Shaping a minibinder for transcription factor E

A lone phenylalanine sits on a loop, in a site otherwise built from helices lined with hydrophobic and positively charged side chains. The site belongs to our target, transcription factor E from a Candidatus Woesearchaeota archaeon. Every structure here is computed, and each change in binding reflects a model's judgment of the interface, with nothing measured.

Here is the target: MTKKTSKRNRKVRRVKTGIQRLSSKLTQSIVSQSIGEEAMPVVEYLKGKRDISEFQIAKKIRAEVGFVRKMLYALQNHNLVTYFRKKDREKGWYISYWTFNQKGVPELALSIKRNRLQMLKERLKNEQKHEGLFYICPQFCSRMEFEKATEVDFRCPECGKPLQHQDNGKTIERIKENIMEMEQEKAVA

And here is our starting binder, 67 residues long: GGEGEEEGEEEEEERELREELAYELYLAKIMTEILMIDMLFNPFNPEIYAEFKALAEELRAFIREYQ

The binder lays its long first helix across the site, with support from a second. Each candidate mutates the binder and is compared with the working design, the best we have so far.

We begin with E20R and L27M. Binder E20 rests on the target's I19, and L27 lies against its L26, I30 and V105. Introduced into this binder, the pair is a neutral change for predicted binding, so we leave it behind. R20 still touches I19, while M27 keeps V105 and trades L26 and I30 for P106, apparently an even exchange.

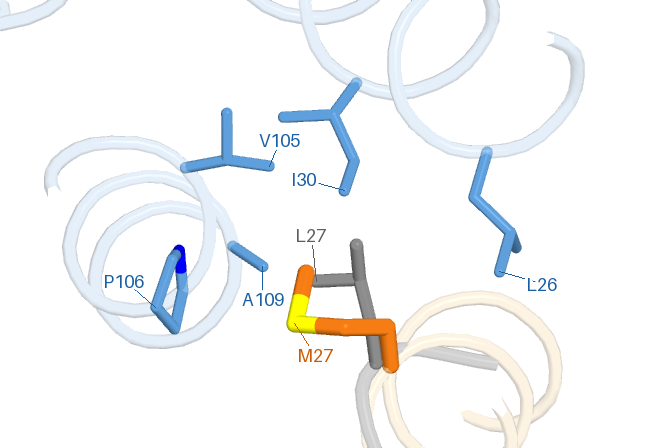
L27M near target L26, I30, V105 and P106, with the old side chain gray, the new one orange and the target's residues blue. Only one of the repeated predictions is pictured each time, with dashes for its possible hydrogen bonds; the text goes by what most predictions agree on, which may be fewer bonds.

Next come I30W and F44M. The binder's I30 sits against target A109, L110 and K113, and F44 touches that loop phenylalanine, F140. This is probably a far worse binder, and we drop it. The model cannot place it with confidence. Tryptophan may be too bulky for position 30, but we cannot separate the two mutations.

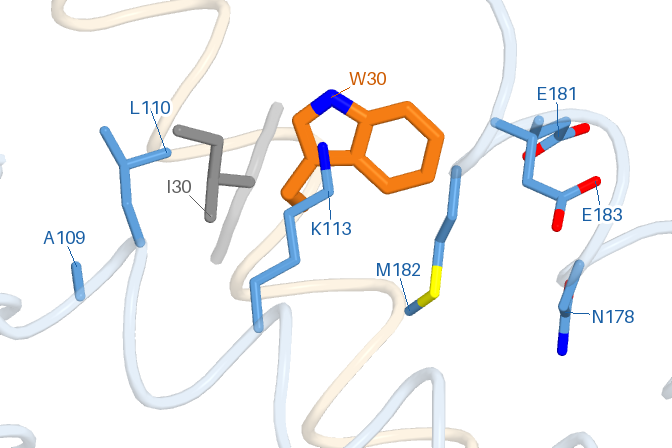
I30W beside target A109, L110, K113 and M182.

Now we try I30H alone, replacing the same isoleucine against target A109, L110 and K113. It is predicted to bind more loosely than the working design. Histidine keeps L110 and hydrogen-bonds to K113, but loses A109. A polar ring seems a poor substitute for aliphatic packing here, and the isoleucine stays.

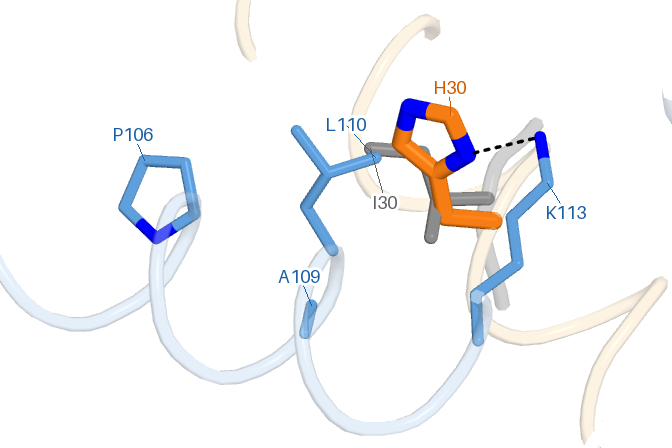
I30H among target P106, A109, L110 and K113.

Take L25A with E58A. Binder L25 has no steady contact with the target, while E58 forms a salt bridge with its R21. The modelled interaction is essentially unaffected, and we keep neither. Neither alanine holds a contact, which suggests that this salt bridge is dispensable.

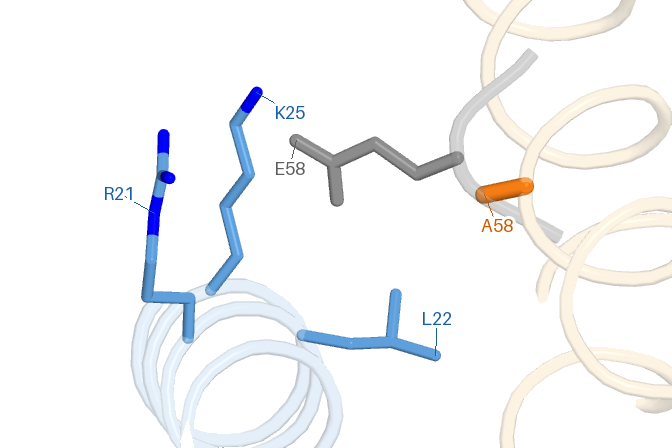
E58A near target R21, L22 and K25.

Our next candidate combines D38H and Y66E. The binder's D38 pairs with target R116, and Y66 just grazes target V15. Together they are a large setback for predicted binding, and are discarded. No reliable arrangement of the complex emerges. Losing the charge pair is a plausible cause, though Y66E could contribute.

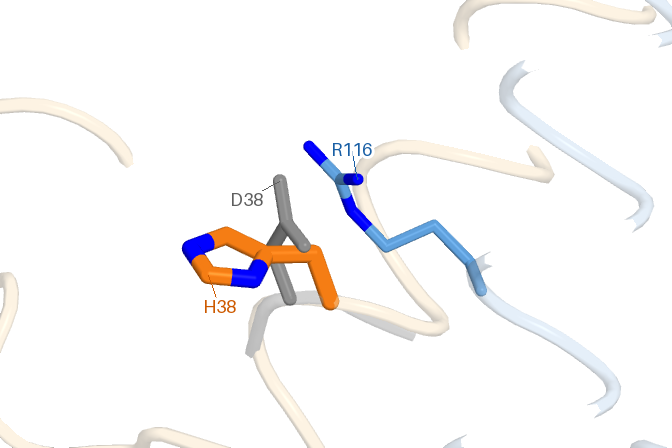
D38H near target R116, with the variant laid onto the earlier design's pose.

D38Y changes only that aspartate, the partner of target R116. Again we probably have a far worse binder, with no trustworthy placement. Since this mutation comes alone, position 38 clearly matters to the prediction. Both replacements remove a negative charge and add a ring, so lost pairing, crowding or both could be responsible. We keep D38.

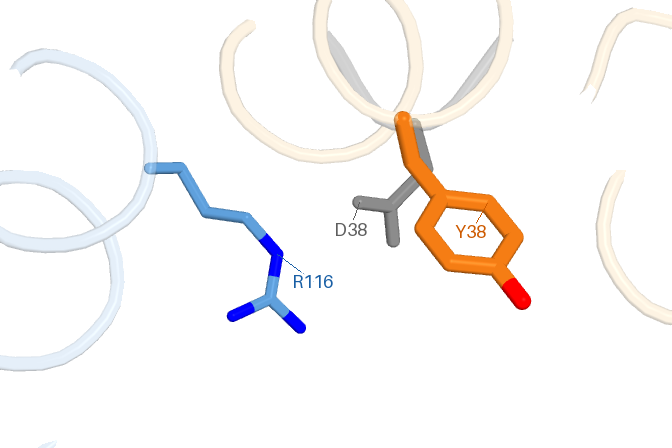
D38Y near target R116, with the variant laid onto the earlier design's pose.

Consider E24V and F44D. Binder E24 lies against target L22 and S23, hydrogen-bonding to the serine, and F44 touches target F140. This candidate is predicted to bind more tightly, and it becomes the working design. V24 gives up the hydrogen bond but adds I19 to its neighbors, while D44 has no steady partner. Valine plausibly suits this greasy patch better than a charged group does, although the gain belongs to the pair.

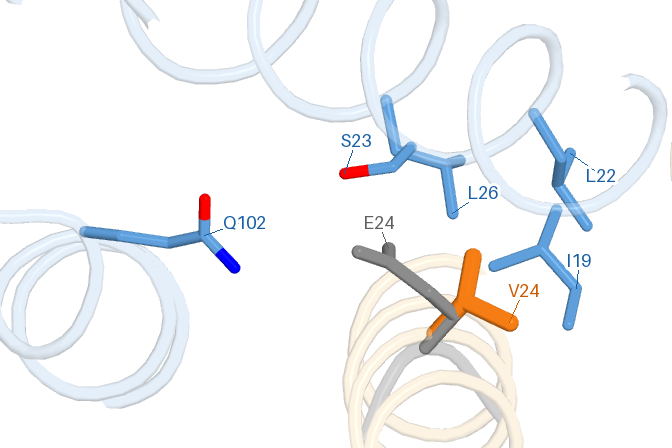
E24V among target I19, L22, S23 and L26.

With K29R, we replace a binder lysine that forms a salt bridge with target E185. The computed interaction is about the same, so the lysine stays. Arginine retains the charge but holds no steady contact, suggesting another bridge that contributes little.

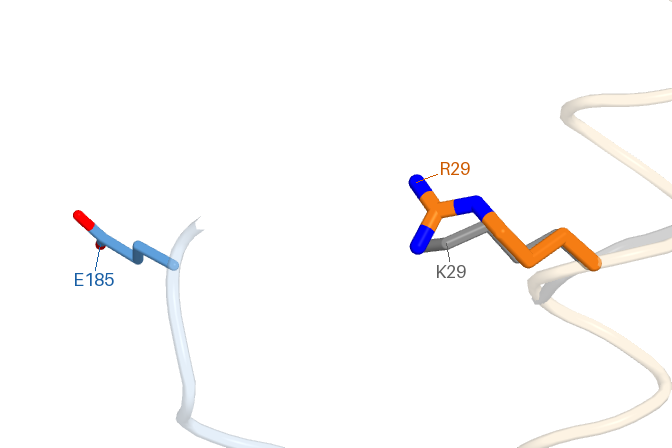
K29R near target E185.

I37K changes a binder isoleucine nestled against target R116, L117, L120 and M182. It is a setback for predicted binding, and we pass on it. Lysine finds a salt bridge with target E181 but abandons that packing. The new charge pair evidently cannot repay the lost hydrophobic contact.

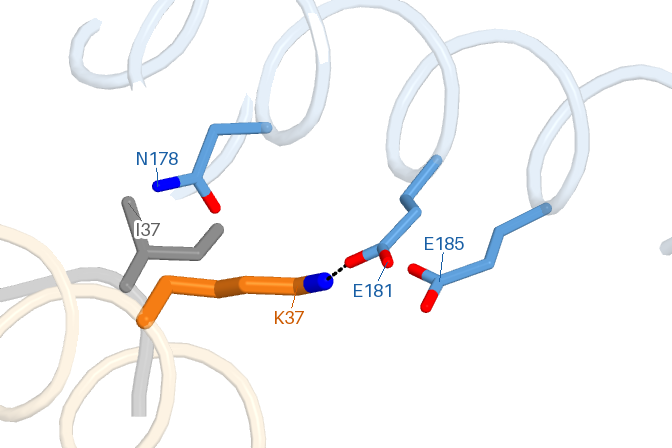
I37K near target N178, E181 and E185, with the old binder laid onto the new pose.

Then comes I34V, where the binder's isoleucine meets target I112, K113 and R116. This is probably a neutral change for binding, and is not adopted. Valine reaches the same residues, so a slightly smaller branched side chain seems sufficient.

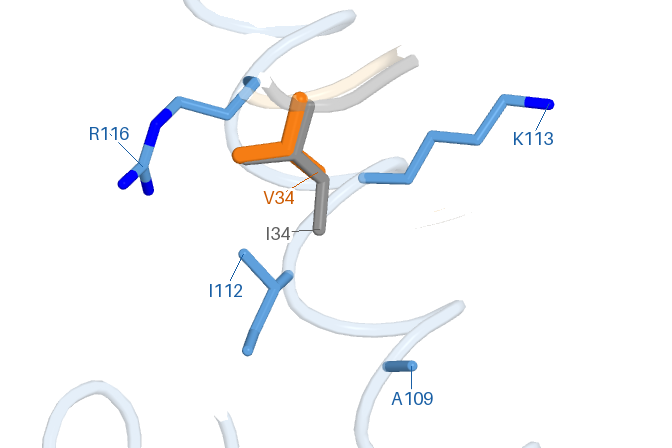
I34V against target I112, K113 and R116.

Now we pair I30L with L40H. Binder I30 touches target A109, L110 and K113. L40 touches target L120 and N178, and its backbone hydrogen-bonds to R123. Predicted binding is indistinguishable from the working design, which stands. L30 keeps A109 and L110 and swaps K113 for P106, consistent with an aliphatic preference there. H40 preserves the old contacts and adds R174 and I175, without a net benefit from the pair.

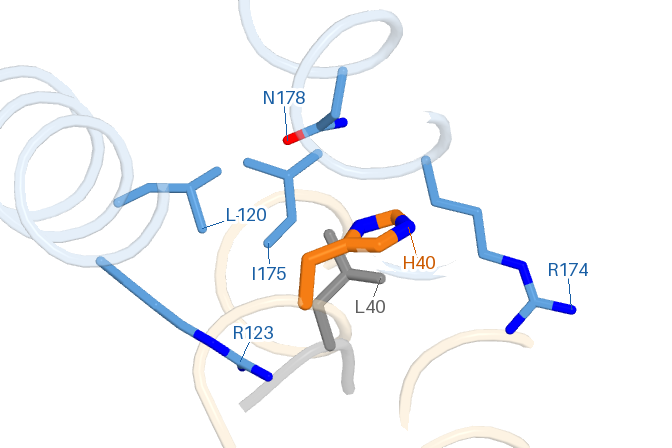
L40H among target L120, R123, R174, I175 and N178.

Y26I replaces a binder tyrosine resting on target P106 and A187. The interaction is predicted to be unaffected, and we move on without it. Isoleucine makes no lasting contact, so the ring's packing appears optional.

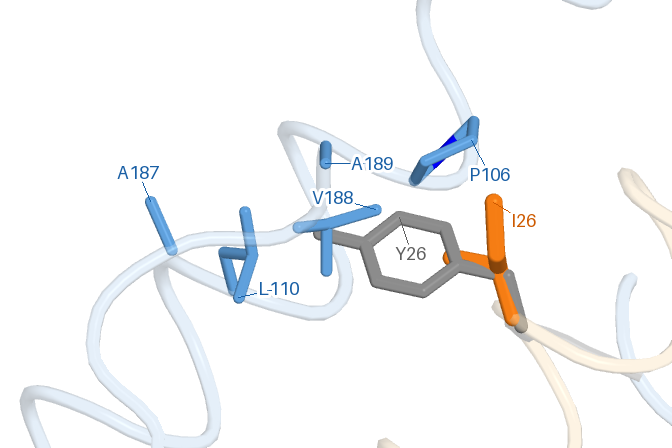
Y26I near target P106, L110 and A187.

Next are M36Q and F41M. Binder M36 leans on target M182, and F41 on target M119, L120 and R123. Introduced together, they improve predicted binding, and both join the working design. Q36 only brushes N178 and M182, while M41 keeps the phenylalanine's partners. A flexible methionine may settle more comfortably there, but the contacts do not explain the gain or tell us which mutation earns it.

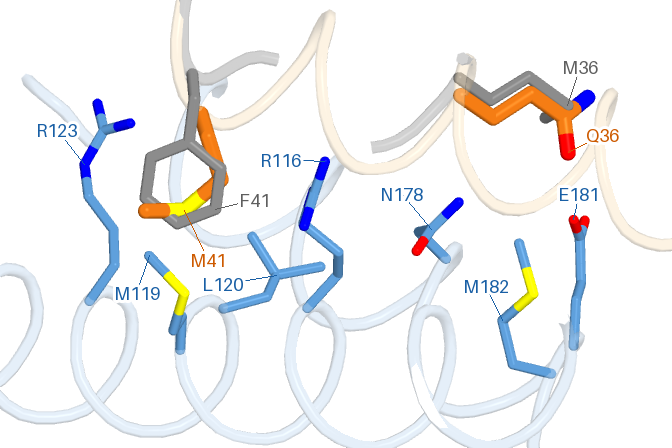
F41M and M36Q near target M119, L120, R123, N178 and M182.

E20D shortens the binder glutamate lying on target I19. It is probably neutral for binding, and we retain E20. Aspartate still touches I19, as arginine did earlier, so this position seems fairly indifferent to length and charge.

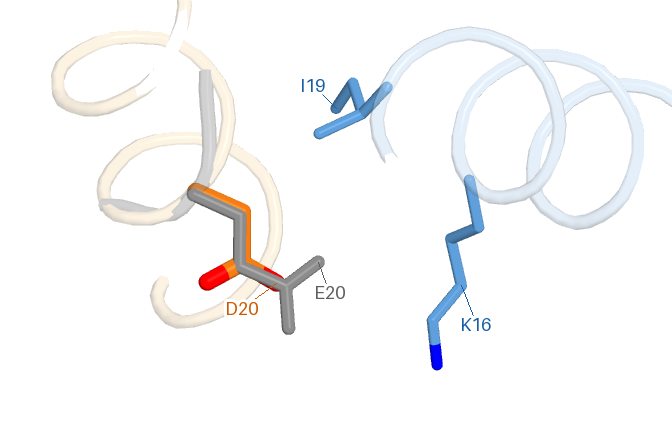
E20D beside target K16 and I19.

On the second helix, F62L replaces a binder ring that sits against target G18 and I19. We expect tighter binding than the working design, and carry it forward. Leucine keeps both neighbors, while binder L17 gains target V12 and binder E65 gains V15, though some other contacts fade. Perhaps the smaller side chain lets the helices settle closer to the target.

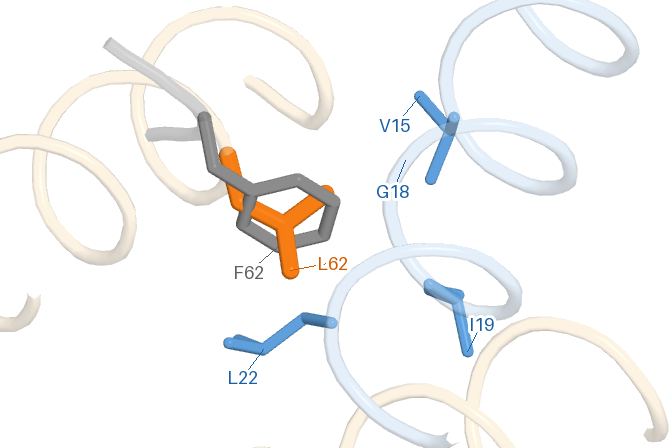
F62L near target V15, G18, I19 and L22.

Now take K29Q with M41P. Binder K29 pairs with target E185. M41 lies against target M119, L120 and R123, with a backbone hydrogen bond to the arginine. The predicted interaction suffers, and we reject the pair. Q29 merely skims K186, and P41 retains only its packing on R123. Since K29R lost the same bridge harmlessly, proline is the likelier cause: it offers less hydrophobic reach and can distort a helix.

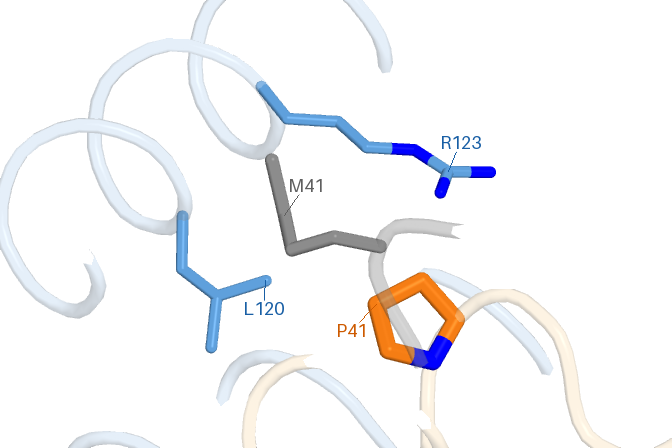
M41P near target L120 and R123, with the old binder laid onto the new pose.

We turn to L17I and E58D. Binder L17 touches target V12, V15 and K16, and E58 now forms its salt bridge with target K25. The pair is a neutral change for predicted binding, and is left out. I17 loses V15, while D58 keeps the bridge and touches L22. These conservative swaps seem to preserve enough of the original chemistry.

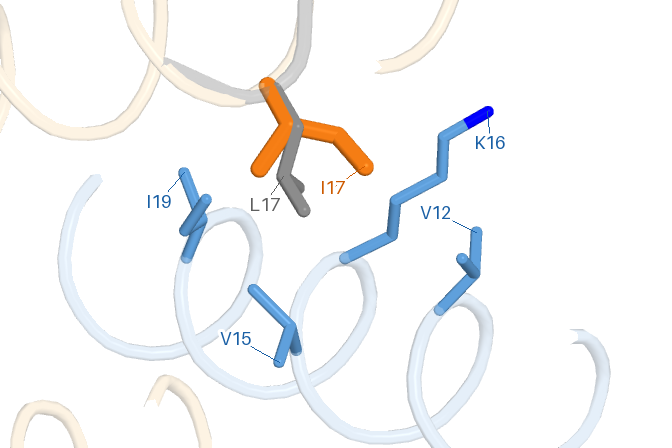
L17I beside target V12, V15, K16 and I19.

Our best design therefore carries E24V, M36Q, F41M, F44D and F62L. Its modelled interface is confident, and its predicted binding is far better than the start's.

Here is its sequence: GGEGEEEGEEEEEERELREELAYVLYLAKIMTEILQIDMLMNPDNPEIYAEFKALAEELRALIREYQ

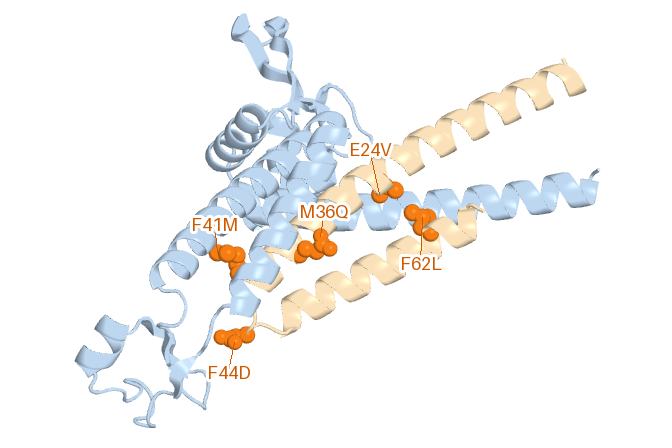
The final complex, with the target pale blue, the binder pale orange and the side chains that differ from the start as orange spheres.

So what does this target want? The predictions favor aliphatic side chains along the binder's first helix: isoleucine or leucine at 30 against target A109 and L110, isoleucine or valine at 34 against I112, and isoleucine at 37 against L117 and L120. Beside them, they favor aspartate at 38, paired with target R116. Valine at 24 facing target I19 and L22, and methionine at 41 facing M119 and L120, each belong to a favorable pair of mutations. On the second helix, leucine at 62 is preferred to phenylalanine against target G18 and I19.

The predictions leave room for change at binder positions 20, 26, 29 and 58, and the contact with target F140 appears expendable. They argue against histidine at 30, lysine at 37 and rings at 38, and, less certainly, against tryptophan at 30 and proline at 41. Above all, they favor keeping the hydrophobic face and its neighboring aspartate intact over trading that packing for a new polar contact.